# Antibody variants against holo-[acyl-carrier-protein] synthase

The target was holo-[acyl-carrier-protein] synthase from Bacillales.

Target sequence (residues cited without a prefix): MIVGIGIDLVEMQRIKEMIEKQPKFLDRILTENEMTVFHSLSKKRQVEFLAGRFAAKEACSKAFGTGIGKEISFQDIEILNDEKGKPILKVDFPYIAHISITHTEHYAAAQVVFEEIR

Starting Fv (heavy chain H: and light chain L:, each numbered sequentially): VH: QVQLVQSGAEVKKPGSSVKVSCKASGYSAAISRISWVRQAPGQGLEWMGRISSVAGIINYAQKFQGRVTITADKSTSTAYMELSSLRSEDTAVYYCARWDHSLYPEWSKLYWGQGTTVTVSS VL: QSVLTQPPSASGTPGQRVTISCSGSSSNSDDILVNWYQQLPGTAPKLLIYDDDDRPRGVPDRFSGSKSGTSASLAISGLQSEDEADYYCAAYDFKKGIEVFGGGIKLTVL

Computed backbone of the complex, before any changes:
């Protein structure tokens, strides 16, 4: 049984400006493992990566039923790819999490679904 | 509102070890980022290390590398700091702290445990 | 380069503005964030300023932080007698995940 769903869409330009003008937000959005991946990427891919992770974490909080900052922070959510390149969402929440992330030149989008244990 | 409750005061002999617990309680009692800081009598604050339990990353201050072990147990919402090979200089109050970052400053909060006094004497 | 230097003491009079400094060698990198803590005797430290210049909820706006080069400052305007405390800066390298406290400064309100 699905217990929550969330979707978020973010403009790439907003993320590019965040990286350039307020880099302290990287520490607020990314976990240590995600930060390591981020710094290994080219500047273009850094924008895509951060945009995808930002959208995914916002979608996660919407699926959880609150916004980021009240009951769950960006640092409570980690999204890394498995060996096949599939994004895997890790959060301390007693449900199964499903996630998909996509982007275009101008936008990143993510969807999160929480499911009861089968 | 998160609350951090630490284990009680301890008296230890030189050469022994101490393990201090830090239990998170309240809504969403996650132990996401827990730092350990100590303060010897009349001295300043010393950062010992931090565990980021979601990321599975532990960082230690160089001074304590090899003597300190920081762990967490998600099932009990408890973090631990163990300091081995104790010396009289390790007599201090040991604090745990949890940092909740947010893009919205009104939701960013730092929570401190009440402190645990460890006395090392022979 | 993980040493932060603070003067051992500072003083001011009620109503005045006091600036407390914190300096250390680091690259001029955006990887370093400075936090400021106030500590009254016998209590845990209280966060005053985080990430260089952000103020958490409940901290009066007469406390402000800034950072320039290898130096950081905590400014206290409208100094009050209850501001008499020890003040610590801390440098957090968020890329390395390491934090270092300064030696602390005792502020006396005359």
């Amino acid at each position: 049984m699905i217990v929550g769903i969330g979707i978020d869409l973010v403009e790439m330009q907003r993320i590019k400006e965040m990286i350039e003008k307020q880099p302290k937000f990287l520490d607020r959005i990314l976990t240590e493992n995600e930060m390591t991946v981020f710094h290994s990427l080219s500047k273009k891919r850094q924008v895509e990566f951060l945009a995808g992770r930002f959208a995914a974490k916002e979608a996660c909080s919407k699926a959880f039923g609150t916004g980021i900052g009240k009951e769950i922070s960006f640092q409570d959510i980690e999204i890394l790819n498995d060996e096949k390149g599939k994004p895997i969402l890790k959060v301390d929440f007693p449900y199964i999490a499903h996630i998909s992330i996509t982007h275009t030149e101008h936008y990143a989008a993510a969807q999160v679904v929480f499911e009861e244990i089968r | 509102q998160v609350q951090l409750v630490q284990s009680g005061a301890e008296v230890k002999k030189p050469g022994s070890s101490v393990k201090v617990s830090c239990k998170a309680s309240g809504y969403s009692a996650a132990i996401s980022r827990i730092s350990w800081v100590r303060q010897a009598p009349g001295q300043g604050l010393e950062w010992m290390g931090r565990i980021s339990s979601v990321a599975g990353i532990i960082n230690y201050a160089q001074k304590f590398q090899g003597r300190v072990t920081i762990t967490a147990d998600k099932s009990t919402s408890t973090a631990y700091m163990e300091l081995s090979s104790l010396r009289s200089e390790d007599t201090a109050v040991y604090y745990c702290a949890r940092w909740d970052h947010s893009l919205y400053p009104e939701w960013s909060k730092l929570y401190w445990g009440q402190g645990t006094t460890v006395t090392v004497s022979s | 380069q993980s040493v932060l230097t603070q003067p051992p003491s500072a003083s001011g009079t009620p109503g005045q503005r006091v600036t407390i400094s914190c300096s250390g060698s680091s690259s001029n990198s955006d990887d370093i964030l400075v936090n400021w803590y106030q500590q009254l005797p016998g209590t845990a430290p209280k966060l005053l300023i985080y990430d260089d210049d952000d103020r958490p909820r409940g901290v009066p706006d007469r406390f402000s932080g800034s950072k320039s080069g290898t130096s950081a400052s905590l400014a206290i305007s409208g100094l009050q007698s209850e501001d008499e405390a020890d003040y610590y800066c801390a440098a957090y390298d968020f890329k390395k995940g390491i934090e270092v406290f300064g030696g602390g400064i005792k502020l006396t309100v005359l």

All structures and binding effects described here were predicted by computation, and none was measured in a laboratory.

## 1. L:D54G

The first mutation removed the side chain of L:D54 in CDR-L2, which formed salt bridges with target K24 and R28. The predicted call was a large loss of binding relative to the starting design.

The variant could not be placed reliably on the target. Glycine gave up the charge that matched this basic patch and may also have loosened the loop. The starting design remained the current lead.

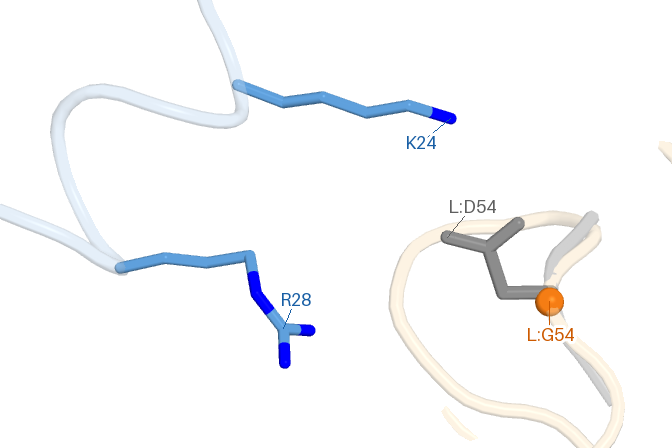
L:D54G beside target K24 and R28, with the old side chain in gray, the new residue in orange and the target's residues in blue. Only one of the repeated predictions is pictured each time, with dashes for its possible hydrogen bonds; the text goes by what most predictions agree on, which may be fewer bonds.

## 2. H:A55Q

H:A55 in CDR-H2, which rested against target E32 and hydrogen-bonded to N33 through its own backbone, became glutamine. The computed annotation for H:A55Q was affinity-enhancing, and this design became the current lead.

Glutamine lay against T31, E32 and E78 and added hydrogen bonds to T31, E32 and the backbone of E32 and N33. Its longer, polar side chain seemed to reach partners that alanine could not.

The pose also shifted, which may have contributed. H:R33 exchanged its E32 salt bridge and Q75 hydrogen bond for a salt bridge with D76 and a hydrogen bond to S73. H:S52 lost its hydrogen bond to E32, while H:S53 gained one to D92.

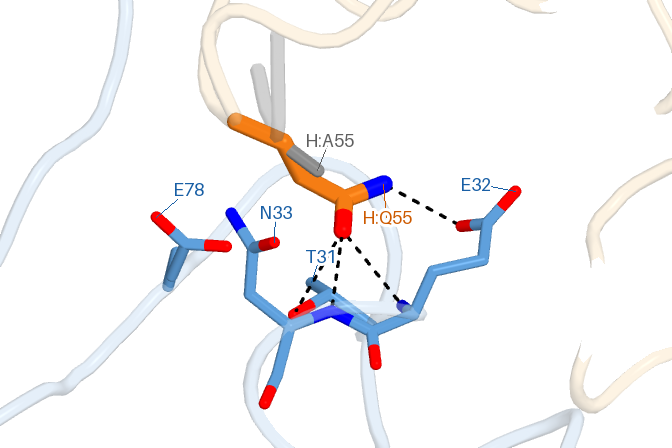
H:A55Q with target T31, E32, N33 and E78.

## 3. L:D53I

Isoleucine replaced L:D53, a CDR-L2 residue that formed a salt bridge with target K24. The L:D53I variant was predicted to bind less strongly than the current lead and was set aside.

Isoleucine only grazed K24, and the backbone hydrogen bond between L:D51 and K24 disappeared. The likely cause was that a hydrocarbon side chain could not balance the lysine's charge.

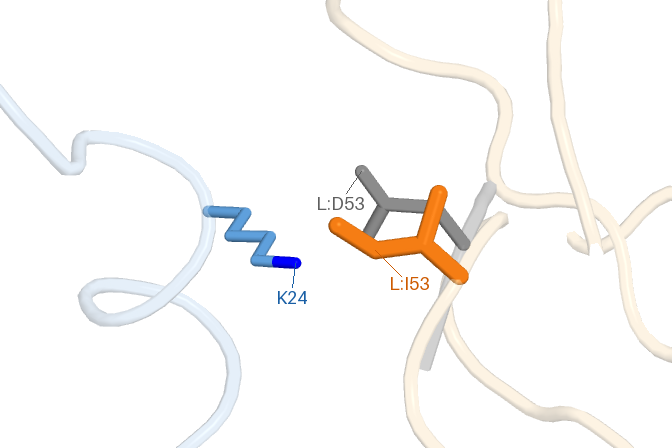
L:D53I next to target K24.

## 4. H:Q55L

This design put leucine in place of H:Q55, which hydrogen-bonded along target T31, E32 and N33 and touched E78. Carrying H:Q55L, the antibody was expected to be a much weaker binder than the current lead, so glutamine stayed.

No dependable binding pose emerged. Lost side-chain hydrogen bonds were probably only part of the reason, since alanine had lacked them too and still docked. Leucine may also have pushed nonpolar bulk against polar groups that needed water or a bonding partner.

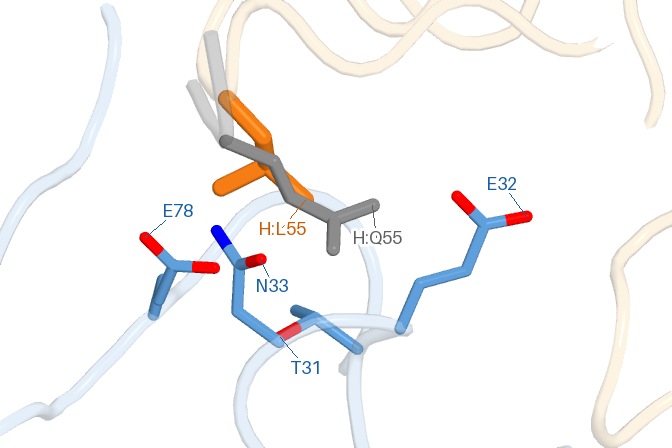
H:Q55L among target T31, E32, N33 and E78.

## 5. H:R33D

H:R33 in CDR-H1 formed a salt bridge with target D76, hydrogen-bonded to S73 and lay against Q75. With aspartate in its place, the prediction was sharply reduced binding, and the mutation was dropped.

Aspartate made only glancing contact with Q75. H:S32 also lost its hydrogen bond to D76, and H:H101 came away from R28. The short, acidic side chain probably could not span the gap and may have been repelled by D76.

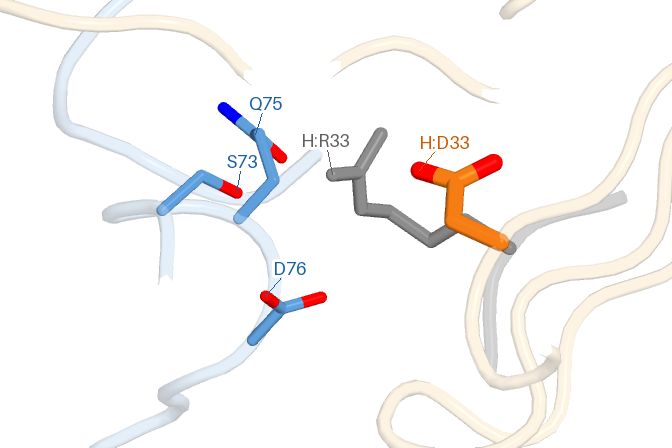
H:R33D with target S73, Q75 and D76.

## 6. H:S53V

H:S53 in CDR-H2, hydrogen-bonded to target D92, was changed to valine. The modelled effect was roughly affinity-neutral, and the current lead was kept.

Valine made no lasting contact with the target. The serine's hydrogen bond was apparently worth little, perhaps because water could satisfy D92 equally well.

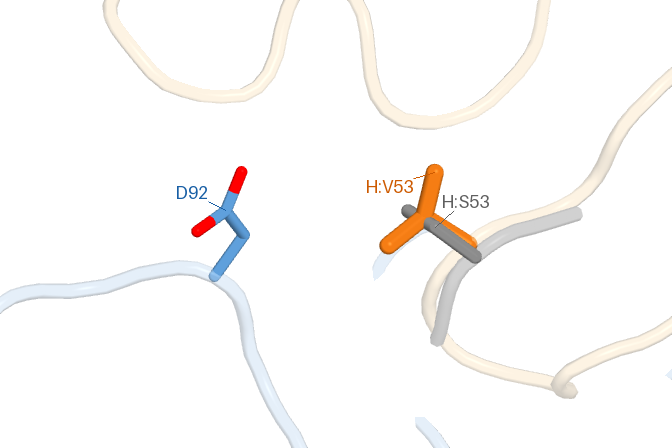
H:S53V near target D92.

## 7. H:S32T

Threonine added a methyl group at H:S32 in CDR-H1, which hydrogen-bonded to target D76 and touched D92. The H:S32T variant was computed to bind less strongly than the current lead and was not carried forward.

Threonine kept the serine's contacts. Elsewhere, the backbone hydrogen bond between H:V54 and K90 was lost, while H:H101 and L:L33 gained contacts with D27. The branched side chain may have nudged neighboring loops, but the contacts did not clearly explain the result.

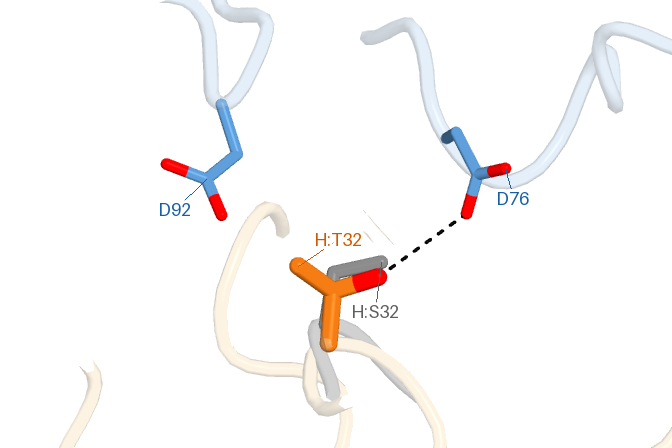
H:S32T with target D76 and D92.

## 8. H:R98N

H:R98 in CDR-H3, another salt-bridge partner of target D76 in the current lead, became asparagine. With H:R98N, the antibody was predicted to be a far weaker binder, and arginine was retained.

Asparagine had no stable hold on the target. Contacts around CDR-H2 also rearranged, with H:I57 and H:N59 reaching E32 and H:V54 leaving E78. The new contacts apparently could not make up for losing a long, positive side chain beside D76.

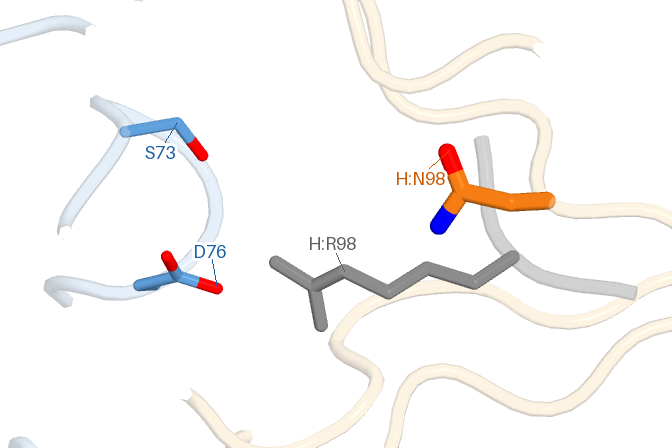
H:R98N with target S73 and D76.

## 9. H:R33I

Isoleucine was tried at H:R33, where arginine contacted target S73, Q75 and D76. The predicted call was reduced binding, leaving the current lead unchanged.

Isoleucine still leaned on Q75 but could not bond to S73 or D76, and H:Q55 lost a hydrogen bond to E32. The retained packing and the absence of a negative charge may explain why the penalty was milder than with aspartate.

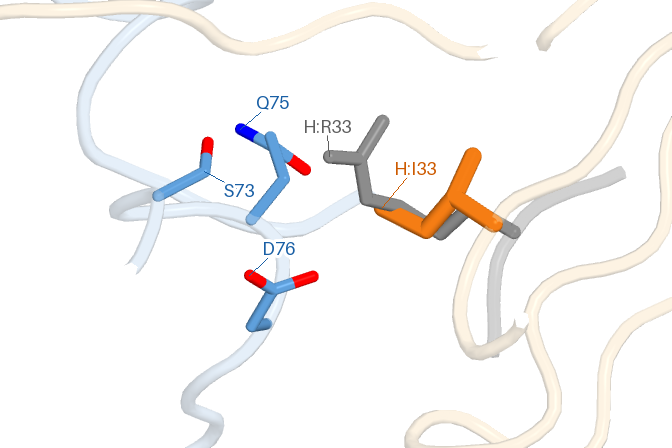
H:R33I beside target S73, Q75 and D76.

## 10. H:L103E

Glutamate replaced H:L103, a CDR-H3 residue nestled against target I29, F54 and F74. H:L103E was annotated as strongly affinity-reducing in the prediction and was rejected.

The modelled complex had no trustworthy arrangement. Moving a carboxylate out of water and into a hydrophobic pocket is costly, so the mutation probably removed an anchor of the interface.

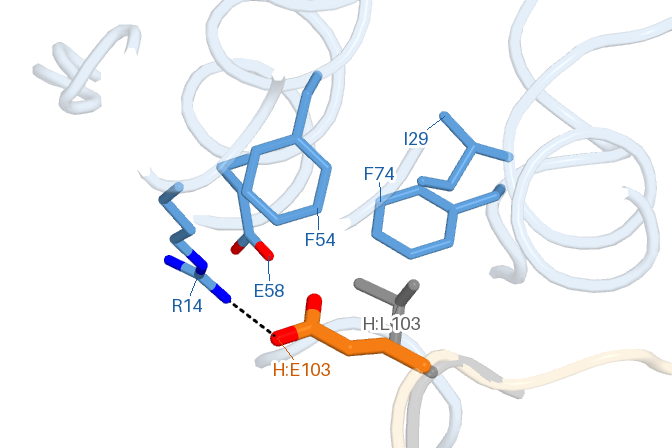
H:L103E with target R14, I29, F54, E58 and F74.

## 11. H:R33S

H:R33, the partner of target S73, Q75 and D76, was next shortened to serine. The H:R33S variant was expected to bind far less strongly than the current lead, so arginine stayed.

Serine scarcely reached D76. H:Q55 lost a hydrogen bond to E32 and H:H101 left R28, though some packing appeared elsewhere. Because neutral serine also carried a large penalty, repulsion alone seemed unlikely to explain this position. The series suggested that both bulk against Q75 and positive charge near D76 mattered.

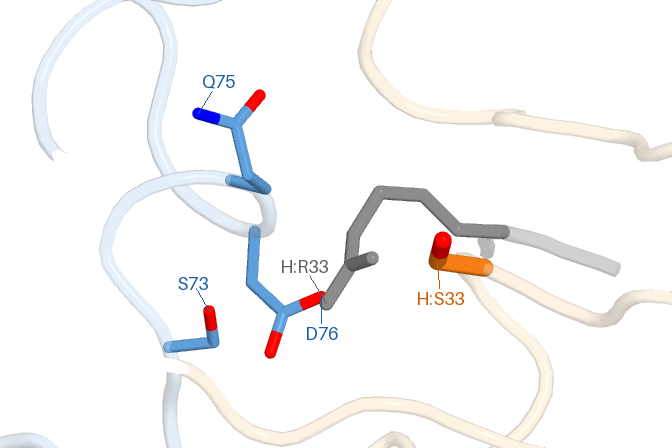
H:R33S near target S73, Q75 and D76.

## 12. L:F94H

L:F94 in CDR-L3, which lay against target D27 and M35, became histidine. Carrying L:F94H, the antibody was modelled as much the same a binder as the current lead, which kept its place.

Histidine touched D27 but no longer M35, and a close approach between the like charges of L:D51 and D27 disappeared. Small losses and gains may have cancelled out.

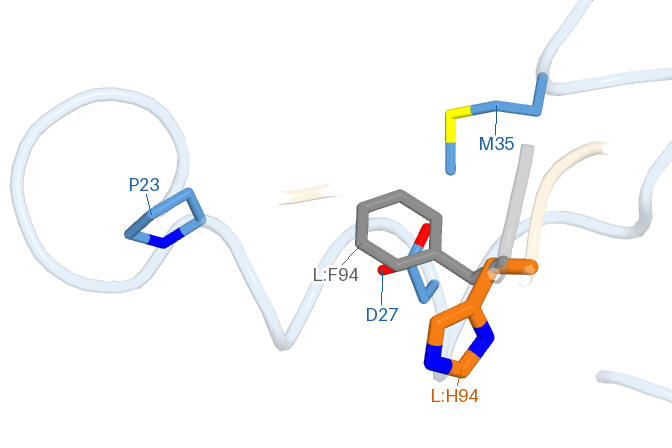
L:F94H with target P23, D27 and M35.

## 13. L:F94W

Tryptophan was then substituted for L:F94, against the same target residues, D27 and M35. The predicted call was enhanced binding, and the design with H:A55Q and L:F94W became the current lead.

Tryptophan rested on M35 and H39, and nearby L:Y92 gained a hydrogen bond to E32. The hydrogen bonds linking H:S32 to D76, H:S53 to D92 and H:V54 to K90 were lost. The larger ring probably covered this target helix better, which together with the L:Y92 bond may have outweighed those losses.

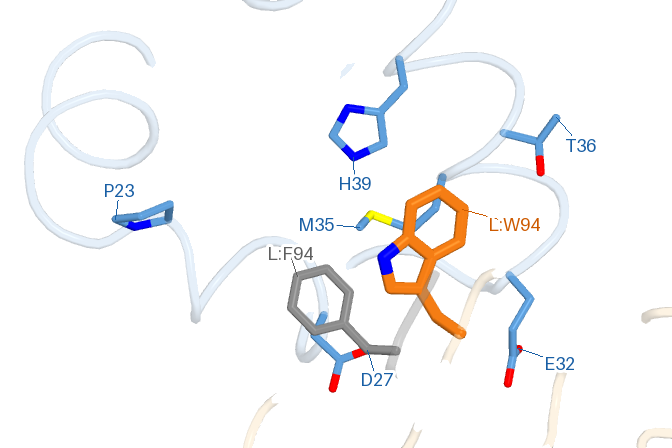
L:F94W with target P23, D27, E32, M35, T36 and H39.

## 14. H:Q55L

Leucine was tried again at H:Q55, now alongside L:W94. The glutamine still contacted target T31, E32, N33 and E78. The computed annotation was strongly affinity-reducing, and the current lead stood.

As in design 4, the antibody found no convincing pose. The light-chain tryptophan apparently could not offset a bulky nonpolar residue at this polar site.

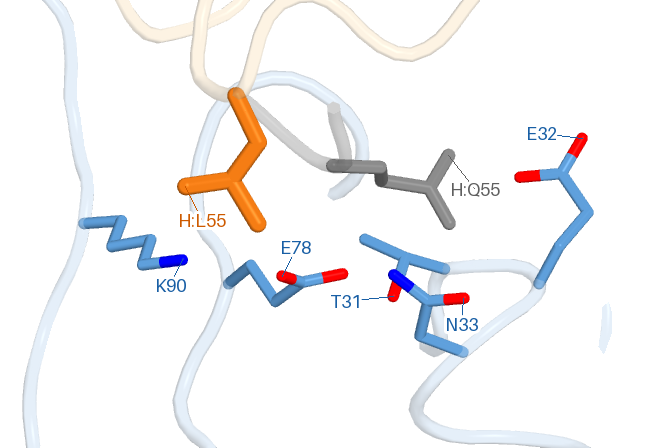
H:Q55L laid onto the earlier design's pose, with target T31, E32, N33, E78 and K90.

## 15. H:S102Y

H:S102 in CDR-H3, whose backbone hydrogen-bonded to target R28, was enlarged to tyrosine. The H:S102Y variant was predicted to bind much less strongly than the current lead and was discarded.

Tyrosine touched I72 and S73 and hydrogen-bonded to the backbone of K70. However, both this position and H:L103 lost contact with R28, and L:Y92 lost its bond to E32. Fitting the ring in may have displaced CDR-H3, at a cost greater than the new contacts repaid.

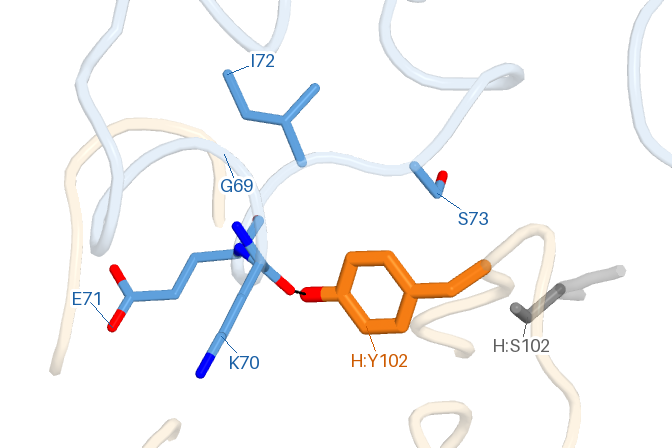
H:S102Y beside target G69, K70, E71, I72 and S73.

## 16. H:W107Y

Tyrosine replaced H:W107, a CDR-H3 residue lying against the target loop at G69 and K70. With H:W107Y, the antibody was expected to be a stronger binder than the current lead, and the mutation was carried forward.

Tyrosine kept the same partners, and the gains appeared nearby. H:H101 touched D27 and made a backbone hydrogen bond to Q75, while H:L103 reached M18. The smaller ring may have let CDR-H3 settle more closely onto the target.

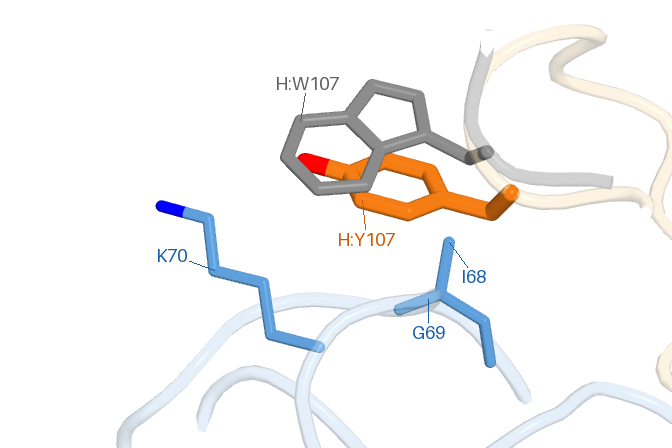
H:W107Y with target I68, G69 and K70.

## 17. H:R50I

H:R50 in CDR-H2, which formed a salt bridge with target E32, became isoleucine. The prediction was a severe drop in binding, so the current lead was retained.

The variant's position on the target was too uncertain to read contacts from. Isoleucine probably left E32 without a countercharge at the interface.

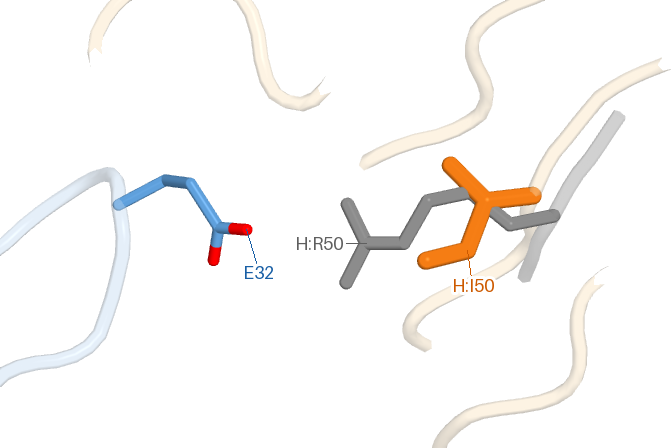
H:R50I next to target E32.

## The resulting design and what the target favored

The best design overall was design 16, carrying H:A55Q, H:W107Y and L:F94W. It was predicted to bind far better than the starting antibody, and its interface was modelled with confidence.

Final sequence: VH: QVQLVQSGAEVKKPGSSVKVSCKASGYSAAISRISWVRQAPGQGLEWMGRISSVQGIINYAQKFQGRVTITADKSTSTAYMELSSLRSEDTAVYYCARWDHSLYPEYSKLYWGQGTTVTVSS VL: QSVLTQPPSASGTPGQRVTISCSGSSSNSDDILVNWYQQLPGTAPKLLIYDDDDRPRGVPDRFSGSKSGTSASLAISGLQSEDEADYYCAAYDWKKGIEVFGGGIKLTVL

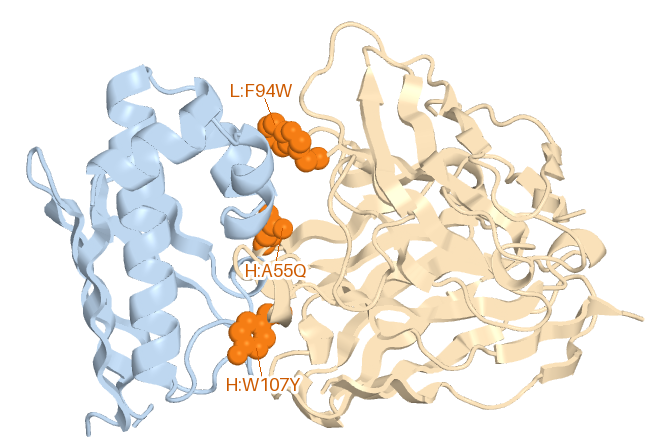
The whole final complex, with the target in pale blue, the antibody in pale orange and the side chains that differ from the start as orange spheres.

The predictions favored a hydrophobic anchor supported by matched charges. In the final model, H:L103 sat among target M18, F25, I29, F54 and F74. Long, positive side chains suited the target's acidic residues, with H:R33 and H:R98 facing D76 and H:R50 facing E32. Acidic side chains suited the basic patch, with L:D53 facing K24 and L:D54 facing K24 and R28.

Around these positions, the preferred residues were a hydrogen-bonding glutamine at H:55 for T31 to N33, a broad tryptophan ring at L:94 for M35 and H39, and tyrosine over tryptophan at H:107 for G69 and K70. H:S53 tolerated valine, whereas H:S32 and H:S102 fared better as serine than with the larger residues tried.

The predictions argued against removing or reversing the paired charges, putting a charge at H:103, placing nonpolar bulk at H:55, and crowding CDR-H3 with a large ring at H:102.